# Side-chain swaps in a minibinder against a TPR repeat protein

The target is a TPR repeat protein from Sphingomonadales.

Target sequence: MKKLLLTGAGAALIGGLSTMAFCTTAQPAIAPQSMRFTDAGQDMLGSNDAEAAIRQFETALAVDPKNVDAYIGMARAYDQLGLPGRAVKFYREGLTIDPTNLLALEEQGAALIKRGAVARAEANLDRIREICGDCGEASRLQGAIAAGPPAVEDPASAEAAMEPDTDLEQPEPPATN

Starting binder: GFEQVKIAMLELLEELKEKHRKGKMRLNDEQVKAIIGAAHQAIEARRIKFLRYLDRVIRKNRI

In silico complex, binder last:
């Protein structure tokens, strides 16, 4: 299903061709324990248990606060719970660490559209095109933008894409200096 | 300062351990051990923000 772990094909390979090809100073430092919690969280998302997945991803981030996959997992879990504003925030955390992650850019864009923040989704599309040109992520996000926000019409949060309603507190990953 | 943060973190860790021992946490053994280890590392690194995270984890996951 979505288990195609394209770690080798993702934006990481692009980074790998520069300092990112051997961002060995940072990426090999992701603690194996953090990766195991991330994998467990992803399995729980596949079983439609977003709340348990969040607990796993939170644990992964406690162990290693630079774990991009755990931030993306958090975002996917909140999107599955119908909280796209929180999803946008966690995609942003992952993109702060890996700004060229194409999947995170695409998925954050889709969450932004659910919030009615189409202009911000278009900015994500521009960013994707800068990285890959006309790749699958660009095509999918362009199609989502063309389809527009869901019929729900959530105009109050269209521009902000801020905290969705304070329903859930986001984890505070430890800042690295 | 940070000594008060450290004391508060240690108190929260004791609460976590006790609730876990009593089956009052929605976290498994591995998760609890990982959080305890991360808290000690946060204390050594003087990460003040970890206190708020730890408090939320306990509140969100108690039964």
């Amino acid at each position: 299903m979505k288990k195609l772990l394209l770690t080798g094909a993702g934006a990481a390979l692009i980074g790998g061709l520069s300092t990112m090809a051997f961002c060995t100073t940072a990426q090999p430092a992701i603690a194996p324990q953090s990766m195991r919690f991330t994998d467990a969280g992803q399995d729980m998302l596949g079983s439609n248990d977003a709340e348990a997945a969040i607990r796993q991803f939170e644990t992964a981030l406690a162990v290693d606060p630079k774990n991009v996959d755990a931030y993306i997992g958090m975002a996917r879990a909140y999107d599955q719970l119908g909280l796209p504003g929180r999803a946008v925030k966690f995609y942003r955390e992952g993109l702060t660490i890996d700004p060229t992650n194409l999947l995170a850019l695409e998925e954050q864009g889709a969450a932004l559209i659910k919030r009615g923040a189409v202009a911000r989704a278009e900015a994500n599309l521009d960013r994707i095109r800068e990285i890959c040109g006309d790749c699958g992520e660009a095509s999918r996000l362009q199609g989502a933008i063309a389809a527009g926000p869901p019929a729900v019409e959530d105009p109050a949060s269209a521009e902000a894409a801020m905290e969705p309603d304070t329903d859930l507190e986001q984890p505070e990953p430890p800042a690295t200096n | 300062g940070f000594e008060q943060v450290k004391i508060a973190m240690l108190e929260l860790l004791e609460e976590l351990k006790e609730k876990h021992r009593k089956g009052k946490m929605r976290l498994n053994d591995e998760q609890v051990k990982a959080i305890i280890g991360a808290a000690h590392q946060a204390i050594e690194a003087r990460r003040i923000k970890f206190l708020r995270y730890l408090d939320r984890v306990i509140r969100k996951n108690r039964i």

All structures and binding effects here are predicted from modelled interfaces, not measured.

## R56T/R59Y

Q: Each mutant is compared with the parent sequence, the best design so far, initially the starting binder. In its third helix, R56 rests against target E169, which R59 only grazes. Does R56T/R59Y hurt binding?

A: Yes, it hurts predicted binding, and the mutant cannot be placed reliably. Losing positive charge near a glutamate may matter, but neither swap is tested alone.

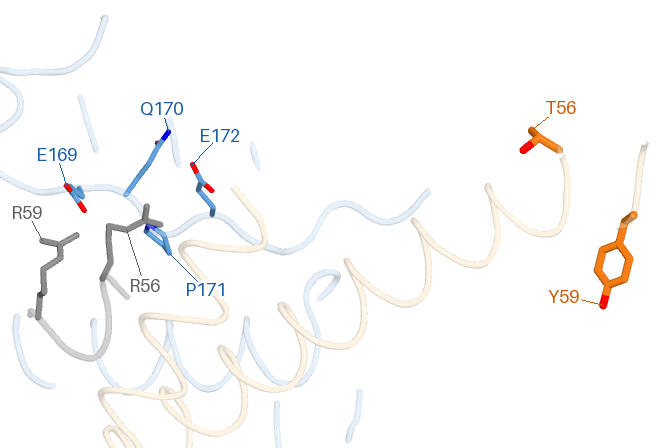
R56T/R59Y overlaid on the parent pose near target E169 to E172, with old side chains gray, new ones orange and target residues blue. Throughout, dashed lines are the polar contacts of just the one model drawn; some don't hold up in repeat predictions, and the text doesn't count them.

## A34F/R47L

Q: Binder A34, in the second helix, touches target F37, while loop residue R47 brushes target P65. Does A34F/R47L retain less affinity than the parent sequence?

A: Yes, it is predicted to retain less. Its pose is uncertain. Phenylalanine may crowd F37, although R47L could also be responsible.

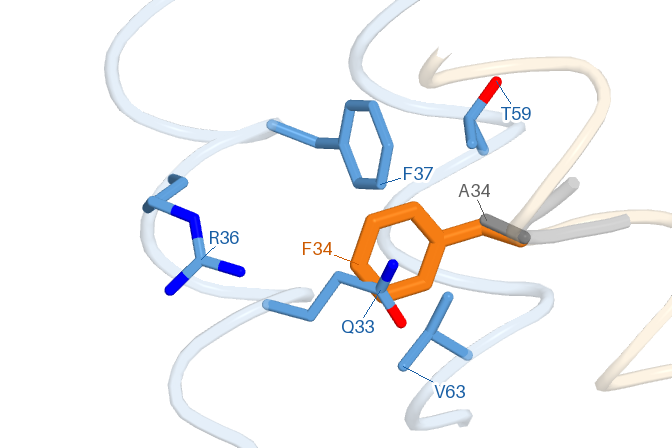
A34F overlaid on the parent pose near target Q33, R36 and F37.

## R47M

Q: This swap changes only the binder arginine that brushes target P65. Could R47M cost the binder some grip?

A: Yes, the predicted grip loosens, and no dependable pose emerges. So faint an original contact does little to explain the loss.

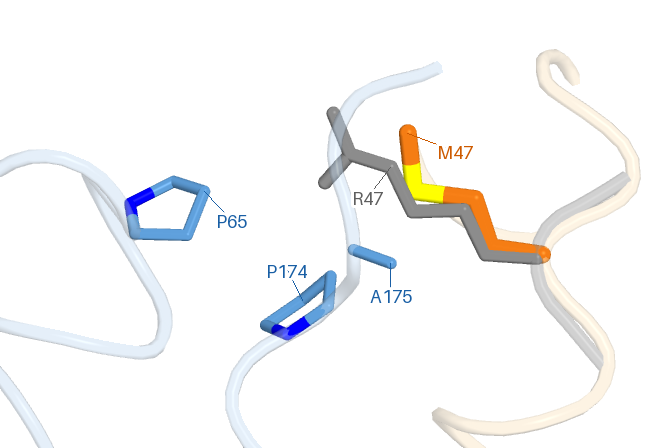
R47M overlaid on the parent pose near target P65, P174 and A175.

## Q31L

Q: Binder Q31, in the second helix, lies against target F37 and T59 and hydrogen-bonds to T59. Does Q31L reduce binding?

A: Yes, it reduces computed binding and leaves the pose unresolved. Leucine is similar in size, but its side chain cannot hydrogen-bond, which suggests that the glutamine amide matters.

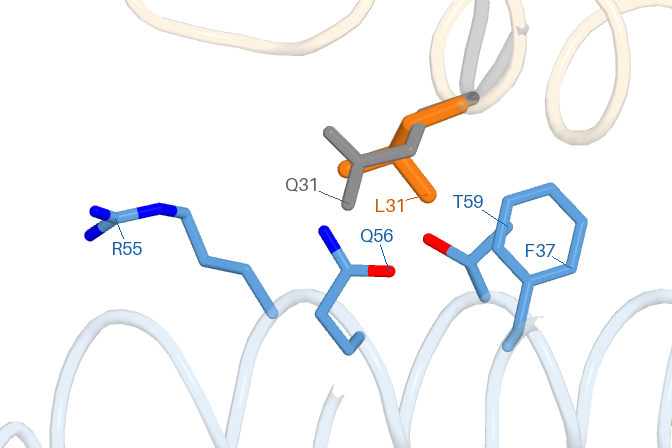
Q31L overlaid on the parent pose near target F37, R55 and T59.

## R47F

Q: Here an aromatic ring replaces binder R47, at the fringe of target P65. How does binding shift, if at all, with R47F?

A: It shifts upward in the prediction, and this mutant becomes the parent sequence. F47 makes no lasting target contact, but the binder repositions, bringing its F50 against target P65 and its V57 against target E58. The benefit seems indirect, and the contacts do not show why phenylalanine helps where methionine hurts.

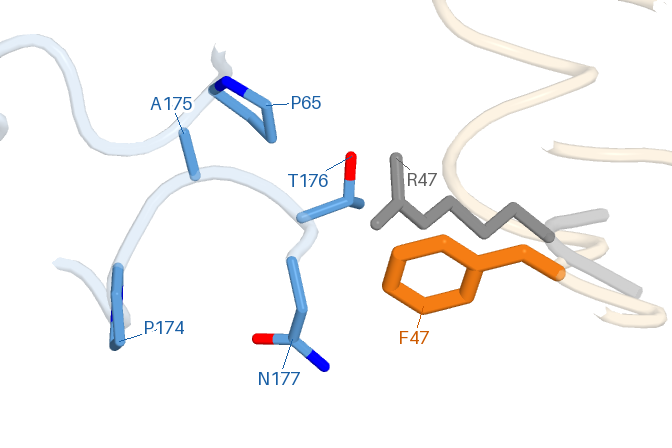
R47F near target P65 and P174 to N177.

## Q31D/Y53I

Q: Binder Q31 now also hydrogen-bonds to the backbone of target R55. Y53, in the binder's third helix, bonds to the backbone of target E58 and leans on L61 and A62. Does Q31D/Y53I hurt binding?

A: Yes, predicted binding suffers badly, with no trustworthy pose. Both shorter side chains may lose their hydrogen bonds, though this mutant cannot separate their effects.

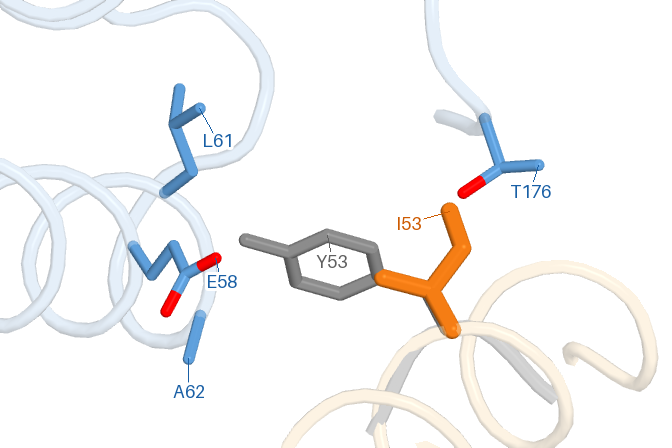
Y53I overlaid on the parent pose near target E58, L61 and A62.

## F50R

Q: Binder F50, in the third helix, sits against target A62 and P65. Does F50R retain less affinity than the parent sequence?

A: No, it holds far more predicted affinity, and the swap is carried forward. The pose shifts, and R50 keeps the P65 contact while hydrogen-bonding to the backbone of target A62 and V63. Carbonyls at the end of a helix often lack partners, so arginine's long reach and donor groups probably suit this spot.

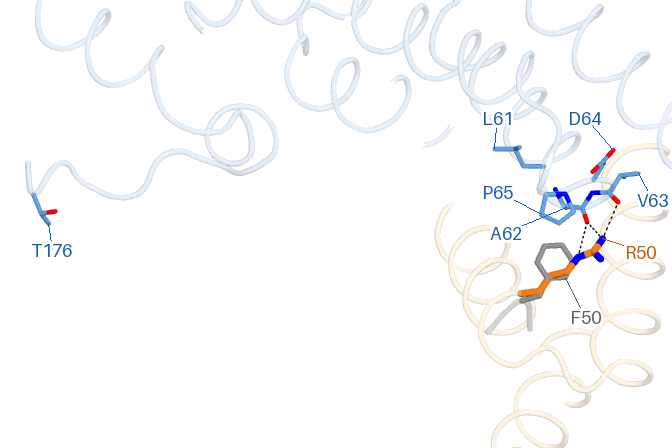
F50R near target A62, V63 and P65.

## R26G

Q: Binder loop residue R26 lies along target R55 and makes a backbone hydrogen bond with it. Could R26G cost the binder some grip?

A: Yes, the modelled grip loosens sharply. G26 hardly reaches R55, and a new hydrogen bond from binder Q31 to target Q56 does not compensate. Lost packing and a floppier loop are likely causes.

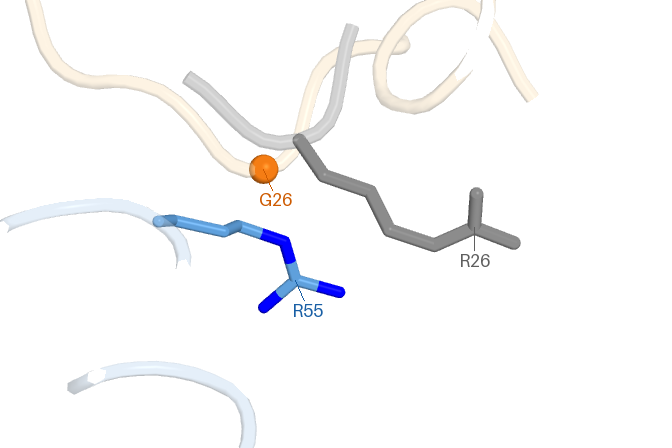
R26G beside target R55.

## E30D

Q: Binder E30, in the second helix, rests on target F37. Does E30D reduce binding?

A: No, predicted binding holds about level, and the parent sequence keeps E30. D30 still meets F37, so this contact appears to tolerate a shorter acidic side chain.

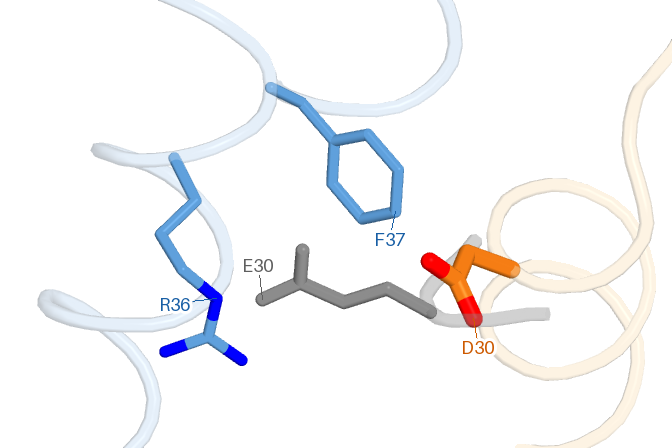
E30D near target R36 and F37.

## G23N

Q: G23 lies in a binder loop and has no persistent contact with the target. How does binding shift, if at all, with G23N?

A: Predicted binding shifts steeply downward, and the placement becomes uncertain. Contacts do not explain this. Glycine may permit a backbone turn that positions nearby binder residues R26 and L27.

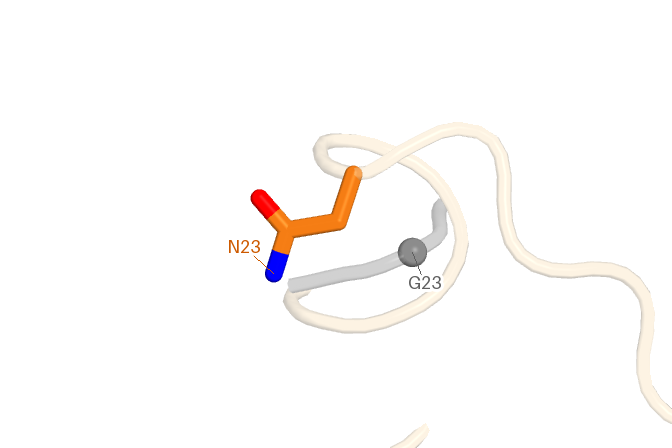
G23N overlaid on the parent pose, with no target residue close enough to draw.

## N61T

Q: Binder N61, late in the third helix, touches target R55. Does N61T hurt binding?

A: Yes, it hurts computed binding. T61 only skims R55, and the positive charge of binder R26 now sits close to that arginine. Poorer packing and repulsion may both contribute.

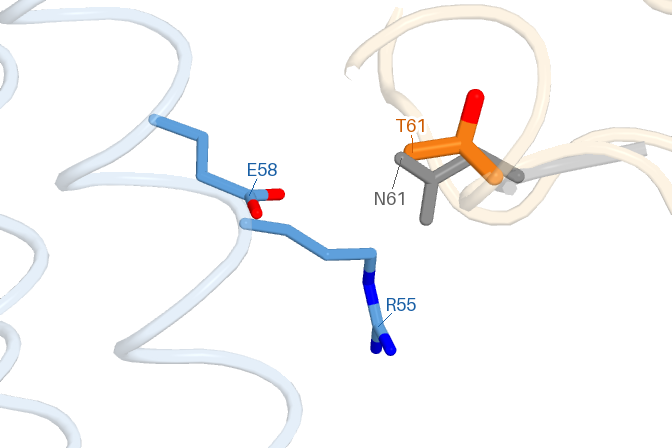
N61T near target R55 and E58.

## L54W

Q: Binder L54, in the third helix, nestles against target A62. Does L54W retain less affinity than the parent sequence?

A: Yes, it is expected to retain far less. No reliable pose is found, plausibly because tryptophan is too large for the space around A62.

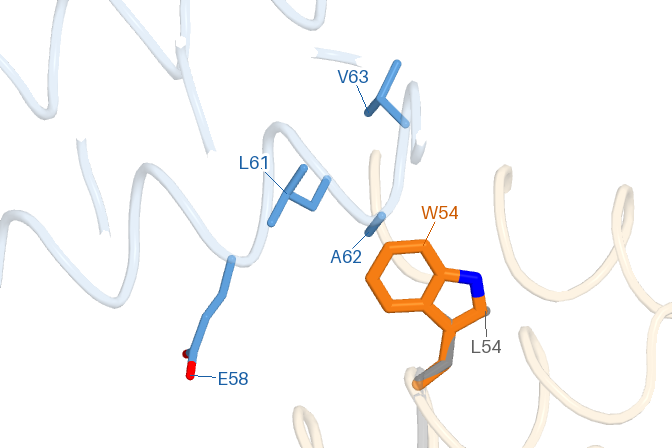
L54W overlaid on the parent pose near target L61, A62 and V63.

## Y53I

Q: Binder Y53 bonds to the backbone of target E58 and contacts L61 and A62. Could Y53I alone cost the binder some grip?

A: Yes, the predicted grip loosens greatly, even with Q31 intact. I53 keeps no stable target contact, presumably because it lacks both the reach of the ring and the hydroxyl.

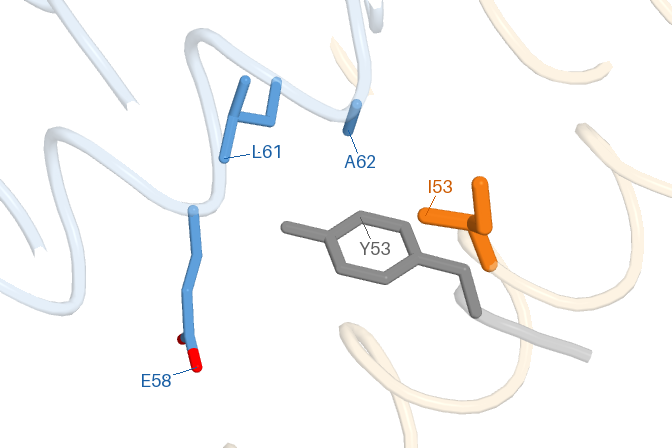
Y53I near target E58, L61 and A62.

## V57Y

Q: Binder V57, in the third helix, presses against target E58. Does V57Y reduce binding?

A: Yes, it strongly reduces predicted binding. The mutant has no well-defined pose, and a likely reason is that tyrosine cannot fit where the compact valine does.

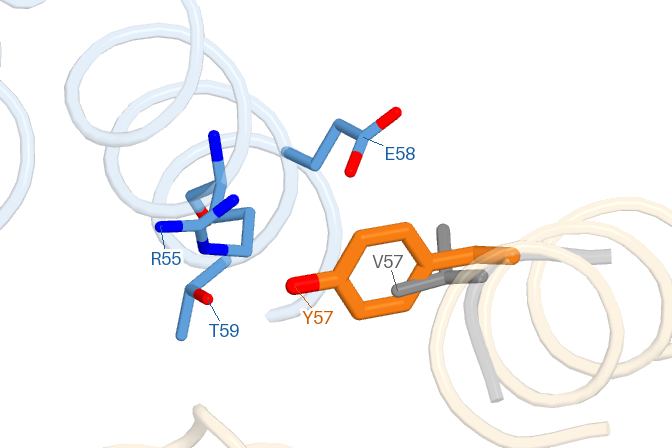
V57Y overlaid on the parent pose near target R55, E58 and T59.

## F47D/L54I

Q: Binder loop residue F47 has no lasting target contact, while L54 meets target A62. How does binding shift, if at all, with F47D/L54I?

A: Computed binding shifts upward, and both swaps enter the parent sequence. D47 likewise has no regular target partner, and I54 still meets A62. Aspartate may suit an exposed loop, or isoleucine may fit more snugly, but neither swap can be credited alone.

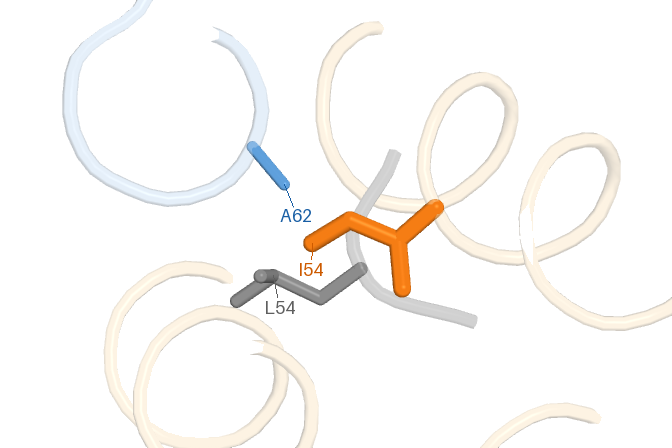
L54I beside target A62.

## E30I/A38L

Q: In the binder's second helix, E30 contacts target F37 and A38 contacts target A62. Does E30I/A38L hurt binding?

A: Yes, it severely hurts predicted binding, leaving no convincing pose. Leucine may overfill the space by A62, or isoleucine may serve poorly where both acidic residues work. The two effects cannot be separated.

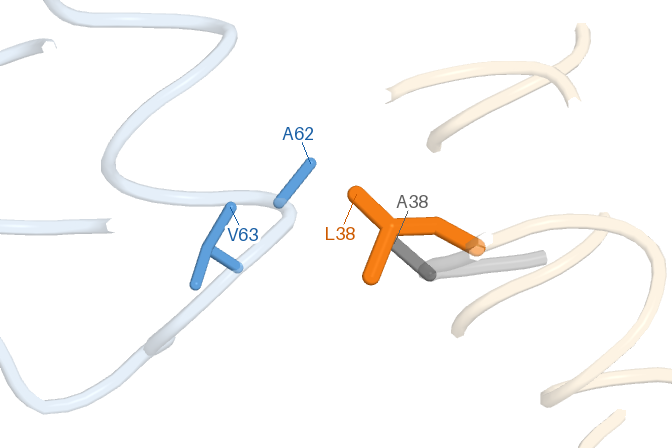
A38L overlaid on the parent pose near target A62 and V63.

## R47D/F50R/L54I

The best design in the series differs from the start by R47D/F50R/L54I. It is predicted to bind far better, and its interface is modelled with confidence.

Final binder: GFEQVKIAMLELLEELKEKHRKGKMRLNDEQVKAIIGAAHQAIEARDIKRLRYIDRVIRKNRI

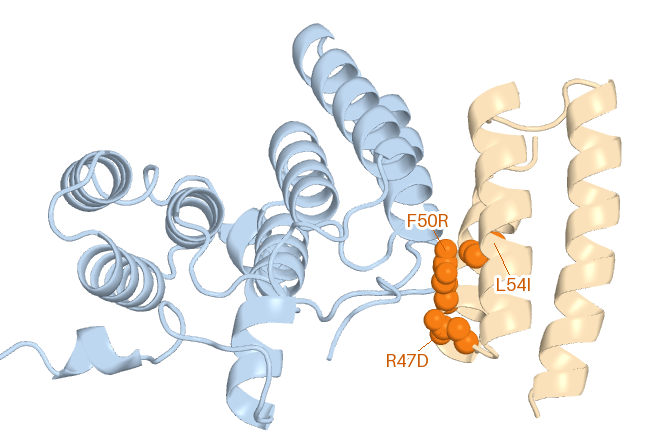
The whole final complex, with the target pale blue, the binder pale orange and the R47D/F50R/L54I side chains as orange spheres.

## What this target wants from a binder

The predictions favor a binder that fits closely along the target helix from R55 to V63 and offers hydrogen bonds to its backbone. Arginine at binder position 50 reaches the backbone of A62 and V63, tyrosine at 53 reaches that of E58, and glutamine at 31 bonds to T59 and the R55 backbone. Hydrophobic alternatives fare worse at each of these positions.

Around those bonds, the predictions favor compact side chains: isoleucine or leucine at binder position 54 against target A62, and valine at 57 against target E58. Alanine also seems preferable at 34 and 38, although that evidence comes from paired swaps. Binder R26 and N61 are best kept against target R55, while position 30 accepts either acidic residue beside target F37.

In the final model, binder K60 forms a salt bridge with target E58, and binder K49, Y53, R56, V57 and K60 meet the target's proline-rich stretch from P171 to T176. No swap isolates the value of those contacts.

The predictions argue against bulky aromatics at binder positions 54 and 57, and against stripping the side chain from R26. They also call for care in the binder's loops, where G23 is best retained and position 47 affects predicted binding despite little or no target contact.